# Side chains at a minibinder's interface with a nucleotidyl transferase domain

The target is a polymerase nucleotidyl transferase domain-containing protein, possibly one domain of it: MGIKLGLKEKRKEILEAELKRIKNQFPALDVQKVILFGSLATGKVGKSSDLDLIIIKRSDKKFLDRMDEFYEKLNPKVSLDIMVYTPEEFERMRQTNPFIKRVIREGKILYEAK

The starting design is an 83-residue minibinder: MEVLPKPGGAILAVKVSEELLERVKERLKDYPVVGESDKGVAIVLADPNGDVPILVFYKDGTIIAYDESGAERLRKALEELLQ

Structure prediction before any mutation:
Amino acid sequence: MGIKLGLKEKRKEILEAELKRIKNQFPALDVQKVILFGSLATGKVGKSSDLDLIIIKRSDKKFLDRMDEFYEKLNPKVSLDIMVYTPEEFERMRQTNPFIKRVIREGKILYEAK
Amino acid sequence: MEVLPKPGGAILAVKVSEELLERVKERLKDYPVVGESDKGVAIVLADPNGDVPILVFYKDGTIIAYDESGAERLRKALEELLQ
Repeated sequence: MGIKLGLKEKRKEILEAELKRIKNQFPALDVQKVILFGSLATGKVGKSSDLDLIIIKRSDKKFLDRMDEFYEKLNPKVSLDIMVYTPEEFERMRQTNPFIKRVIREGKILYEAK
Repeated sequence: MEVLPKPGGAILAVKVSEELLERVKERLKDYPVVGESDKGVAIVLADPNGDVPILVFYKDGTIIAYDESGAERLRKALEELLQ
């Protein structure tokens, strides 16, 4: 199986494995919701594709500090794009930001706290 | 231009002059802003192939790319502006 996979299928397996590793960390990081977007969410994975996540978490930190915190804590093993919004920021962005509207339409919820 | 030690998750980190920072931002001005703070702004580069790389532009002239597509676009923009 693995030795017959093309570069795109191998890339998809690498991304999915990393996603599983990262997903196991979300409960301990006290996140409210995680949305997968980009090529893995749409199924159009190329050989250079990245992992793309929106993380929704209550926080008193500013956006760029939250972003730095999560890169450090997740310690990604593949190229990872993350955005970390508070719930209030995410509600505003989904109403006003064309990119976020597209993420909601095309993305998949990976994790949601109860 | 100064290439910096990469902070966690970064593929490319550079520090540029204020003038060069503004020129790079002008070249990339049409991409969506996806976050900002008093220290800078994050943009998403819309990629025709479905990849959506993030660049962060700090007010102190630091520019960070978090994936290879973003790093390549940043590298090309800097090369064109410095040549």

The target's site combines a strand running from Leu80 to Tyr85, helices bearing Phe63, Leu64, Met67, Tyr71 and Phe99, and an acidic cluster of Asp50, Asp52 and Asp81. All structures and outcomes here are computed predictions, not measurements.

Each candidate is built from the parent, the best design so far, and compared with it. Residues belong to the binder unless assigned to the target.

## Around the target's helices

How does complex formation respond to lysine in place of Gly8, a loop residue that grazes the target's Tyr71?

It is predicted to be strongly disfavoured, and the parent stays. No reliable pose emerges, so the cause is uncertain, but a long, charged side chain may fit this loop poorly.

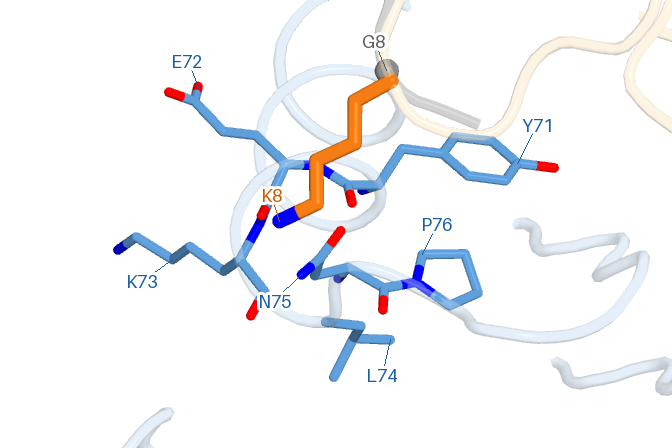
Lysine (orange) in place of Gly8 (gray), overlaid on the parent's pose, with target residues including Tyr71, Glu72 and Pro76 in blue. In every panel, a dashed line is a polar contact in that particular model; the discussion ignores those that don't recur across predictions.

Is glutamate in place of Lys39, whose side chain reaches from a loop to form a salt bridge with the target's Asp65, worth having?

Probably not, as binding is predicted to fall steeply. The candidate has no dependable placement. Reversing the charge probably turns attraction to that aspartate into repulsion.

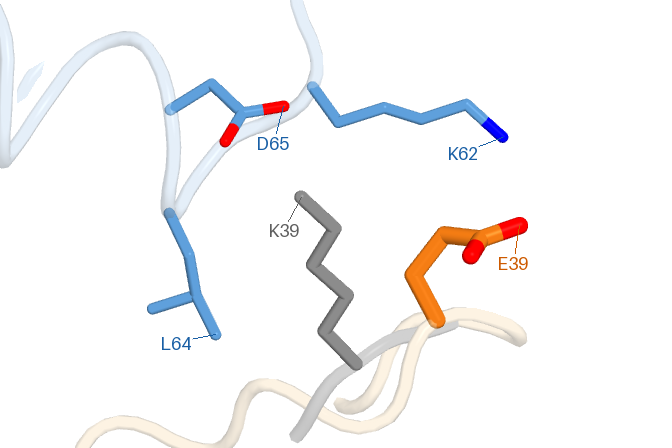
Glutamate in place of Lys39, overlaid on the parent's pose near target Lys62, Leu64 and Asp65.

What happens to affinity with valine in place of Ile43, a third-strand residue with no lasting target contact?

Predicted affinity drops sharply, and the binding arrangement becomes uncertain. Interface contacts do not explain this, though losing a methyl group might loosen the binder's own packing.

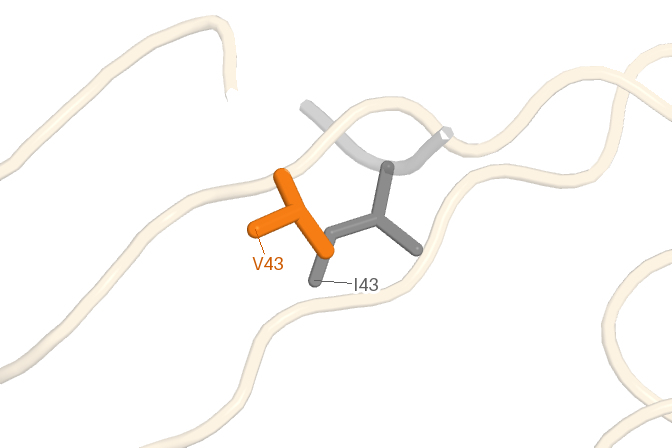
Valine in place of Ile43, with no target residue near enough to show.

How does the complex fare with proline in place of Gly35, which skims the target's Phe63, and methionine in place of Val44, which rests on the target's Phe99?

Its formation is predicted to be heavily disfavoured, with no convincing pose. Proline may disrupt the second strand's hydrogen bonding, or methionine may crowd the interface from the third strand. Their effects cannot be separated.

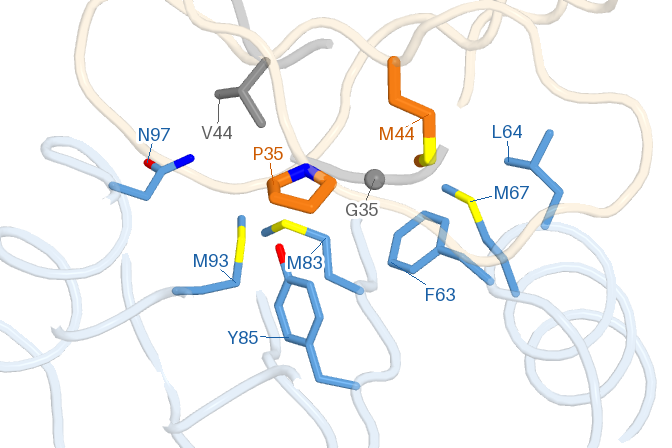
Proline in place of Gly35 and methionine in place of Val44, overlaid on the parent's pose near target Phe63, Met83 and Tyr85.

Would glutamine in place of Ser37, a second-strand residue brushing the target's Lys62 and Leu64, pay off?

Probably not, since a large loss of binding is expected. No trustworthy pose shows why, but glutamine may be too long for the space beside the target's helix.

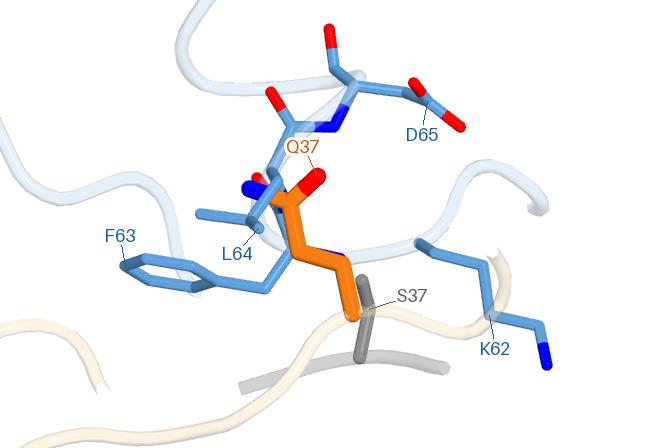
Glutamine in place of Ser37, overlaid on the parent's pose near target Lys62, Phe63 and Leu64.

How is affinity affected by phenylalanine in place of Lys39, the salt-bridge partner of the target's Asp65?

Modelled affinity decreases greatly, and the binder cannot be placed reliably. Both an acid and an aromatic ring fare badly here, suggesting that the positive charge matters. The starting design remains the parent.

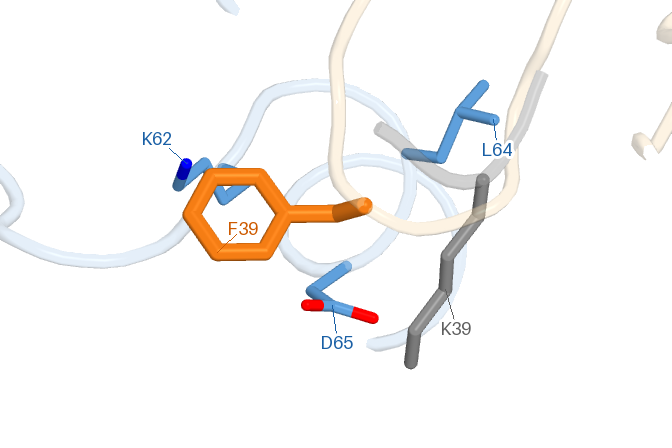
Phenylalanine in place of Lys39, overlaid on the parent's pose near target Lys62, Leu64 and Asp65.

## The target's strand and the loop leading into it

What does lysine in place of Ile11, a first-strand residue without a steady target contact, do to complex formation?

Formation is predicted to be strongly favoured, and this candidate becomes the parent. Lys11 lies against the target's Ser79. Its reach and polar tip probably suit that loop better than a branched hydrocarbon does, although no salt bridge appears.

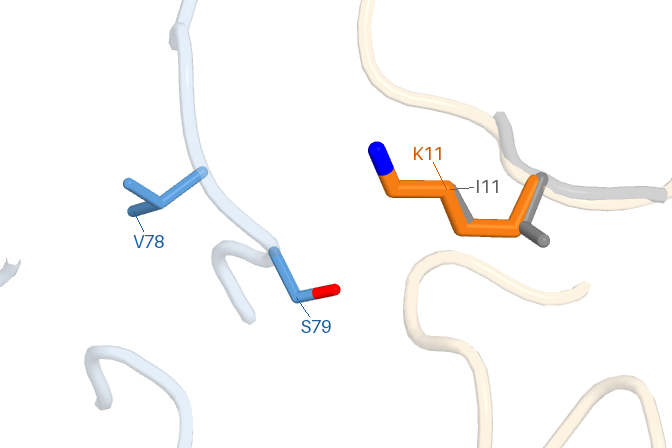
Lysine in place of Ile11, beside target Val78 and Ser79.

Is leucine in place of Ile54 worthwhile, where the fourth strand presses against the target's Asp81 and Met83 and makes a backbone hydrogen bond to that aspartate?

Probably not, as predicted binding is far weaker. The binder shifts, and Leu54 holds no stable contact with the target. The two side chains are the same size, so shape is the likely cause: isoleucine branches next to the backbone, which suits a strand.

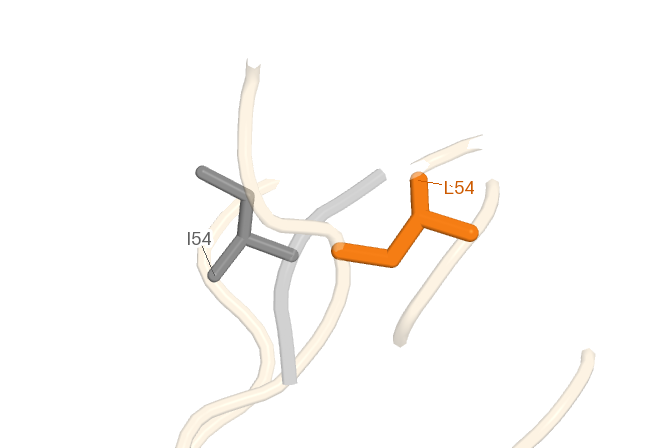
Leucine in place of Ile54, with the parent overlaid on the new pose and no target residue near enough to show.

## The helical face and its neighbouring loops

How does affinity change with tyrosine in place of Gly9, a loop residue skimming the target's Tyr71 and Pro76, and lysine in place of Gly35, in light contact with the target's Phe63?

Computed affinity falls a long way, leaving no credible pose. Either glycine may occupy a spot with little room for a side chain.

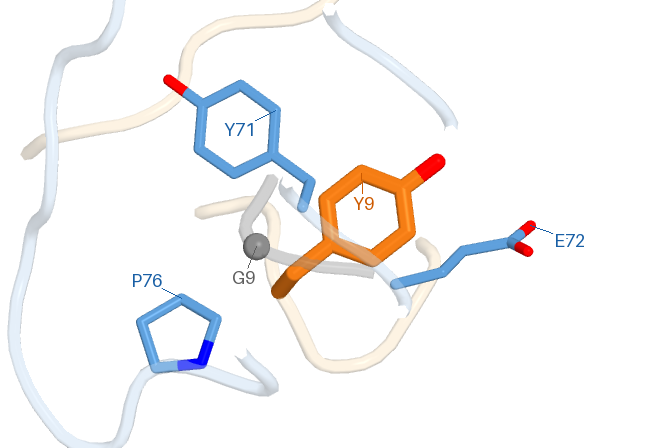
Tyrosine in place of Gly9, overlaid on the parent's pose near target Tyr71, Glu72 and Pro76.

What becomes of the complex with glutamine in place of Val33, a loop residue with a backbone hydrogen bond to the target's Asn97, and leucine in place of Ser37, which grazes the target's Lys62, Phe63 and Leu64?

Its formation is predicted to be much less favourable, and its geometry is unresolved. Leucine may be too bulky at position 37, as glutamine appears to be, but the mutation at 33 could also be responsible.

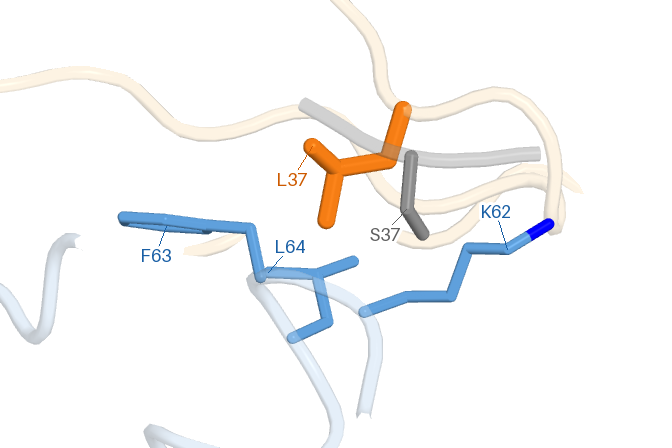
Leucine in place of Ser37, overlaid on the parent's pose near target Lys62, Phe63 and Leu64.

Is there a case for phenylalanine in place of Gly35, just touching the target's Phe63, with tryptophan in place of Tyr66, a loop residue lying against the target's Met67 and Tyr71?

Probably not, because binding is predicted to weaken severely, with no well-defined pose. Both mutations add bulk, and either could crowd the helix. The parent still carries Lys11 as its only mutation.

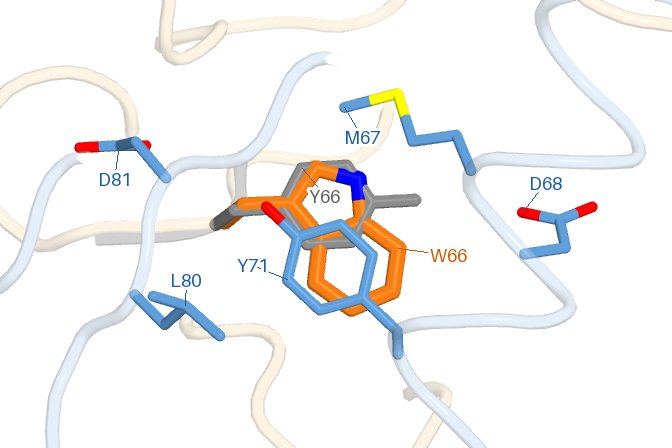
Tryptophan in place of Tyr66, overlaid on the parent's pose near target Met67, Asp68 and Tyr71.

## The acidic cluster and the ends of the Phe63 helix on the target

How does affinity respond to aspartate in place of Ser37, lightly touching the target's Lys62 through Leu64, and serine in place of Asp67, a loop residue against the target's Asp81 and near its Asp50?

Predicted affinity increases, and both mutations join Lys11 in the parent. Asp37 nestles against the target's Lys62 and Leu64 and hydrogen-bonds to the backbone of its Phe63 and Leu64. Ser67 and Ser69 both hydrogen-bond to the target's Asp50. Ala42 now meets the target's Phe63, and Glu68 gains a backbone hydrogen bond to its Ser79.

Aspartate probably caps the exposed backbone amides at the start of the helix, while serine likely relieves repulsion between acids. Neither can be credited alone.

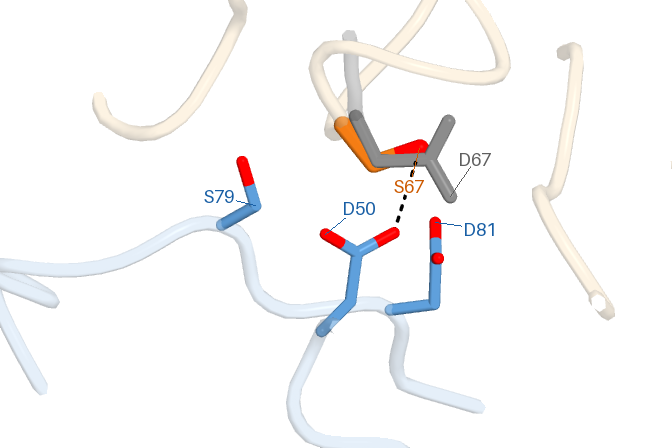
Serine in place of Asp67, beside target Asp50, Ser79 and Asp81.

What does proline in place of Gly8, in glancing contact with the target's Tyr71, mean for complex formation?

It is predicted to be favoured, and Pro8 is carried forward. The ring sits against the target's Glu72. Elsewhere, Asp51 gains a hydrogen bond to the target's Ser39, though it also nears the like charge of the target's Asp52. Compact, rigid proline may steady this loop in a way that lysine, tried on an earlier parent, cannot.

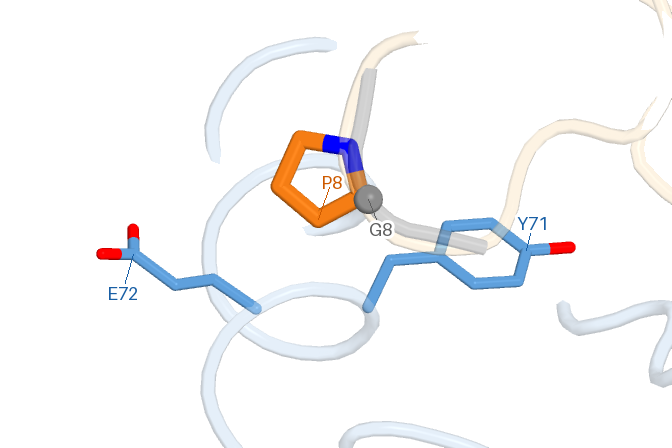
Proline in place of Gly8, beside target Tyr71 and Glu72.

Is it worth putting valine in place of Ile54, which lies along the target's Asp81, Ile82 and Met83, and threonine in place of Ser67, which touches the target's Ser79 and hydrogen-bonds to its Asp50 and Asp81?

Not for binding, where little change is expected, so the parent stays. Val54 keeps its packing and backbone hydrogen bond with the target's Asp81 but loses the other contacts. Thr67 hydrogen-bonds only to the target's Asp50, while touching that residue and the target's Ser79 through Asp81. Gains may offset losses, and valine retains the early branching that leucine lacks.

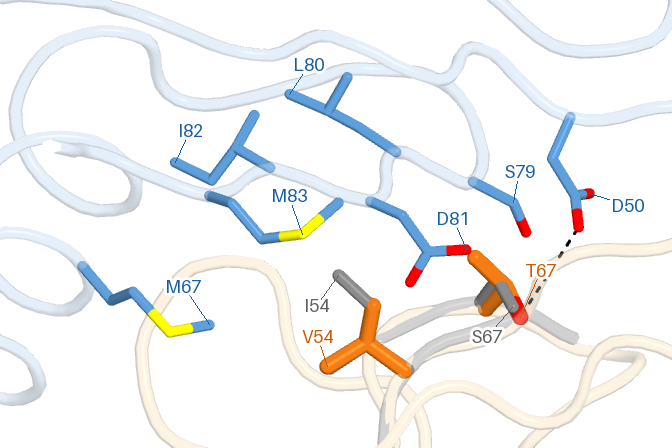
Valine in place of Ile54 and threonine in place of Ser67, with target Asp50, Ser79, Asp81 and Met83.

What is the effect on affinity of methionine in place of Tyr66, which rests on the target's Met67 and Tyr71, and asparagine in place of Ser69, a second-helix residue hydrogen-bonded to the target's Asp50?

Affinity is predicted to decrease, and neither mutation is kept. Met66 retains only the target's Tyr71, while Asn69 bonds instead to the backbone of the target's Ser48. Pro8, Ala42 and Asp51 lose their respective contacts with the target's Glu72, Phe63 and Ser39. Losing the ring or redirecting the hydrogen bond may unsettle the wider interface.

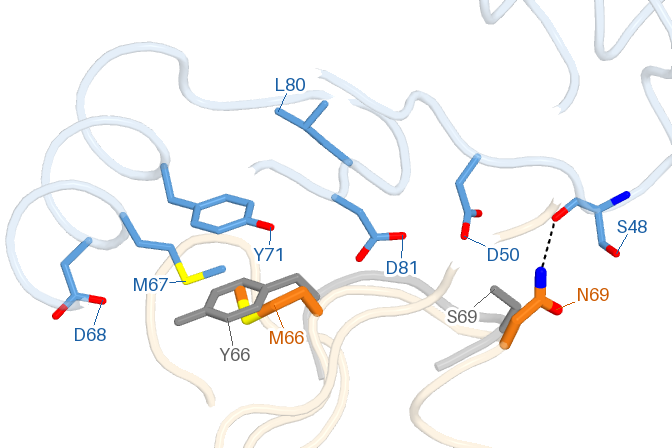
Methionine in place of Tyr66 and asparagine in place of Ser69, with target Ser48, Asp50, Met67 and Tyr71.

How does complex formation change with alanine in place of Asp38, a loop residue leaning on the target's Lys62?

It is predicted to be essentially unaffected, and the parent is retained. Ala38 makes no persistent target contact, which suggests that the aspartate contributes little despite the neighbouring positive charge.

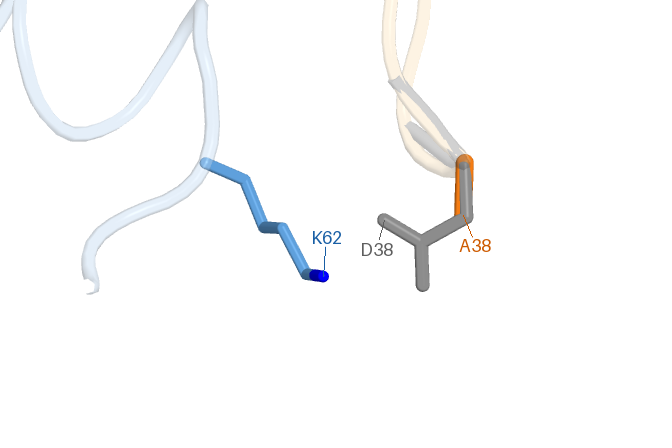
Alanine in place of Asp38, beside target Lys62.

## The interface as a whole

The best design carries Pro8, Lys11, Asp37 and Ser67, and is predicted to bind far better than the start, with a confidently modelled interface: MEVLPKPPGAKLAVKVSEELLERVKERLKDYPVVGEDDKGVAIVLADPNGDVPILVFYKDGTIIAYSESGAERLRKALEELLQ

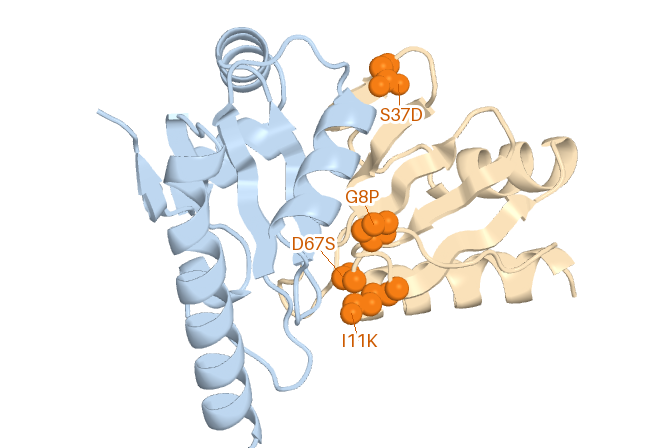
The final complex, with the target pale blue, the binder pale orange and the side chains that differ from the start as orange spheres.

The predictions favour a hydrophobic centre. Pro32, Val34, Val44 and Val52 meet the target's Phe99, while Val56, Tyr58 and Tyr66 together cover its Leu64, Met67 and Tyr71. Position 54 suits isoleucine, or perhaps valine, against the target's strand. Backbone hydrogen bonds at 33, 34, 54 and 68 support this packing.

Around that centre, they favour proline at 8, lysine at 11 and a positive charge at 39 facing the target's Asp65. They also favour aspartate at 37, by the start of the target's helix, together with small hydroxyl side chains at 67 and 69 facing its Asp50. Position 38 appears tolerant.

They argue against lysine at 8, glutamate or phenylalanine at 39, valine at 43, leucine at 54 and glutamine at 37. Replacing Gly9 or Gly35, exchanging Tyr66 or keeping an acid at 67 also looks unfavourable, though that evidence comes only from paired mutations.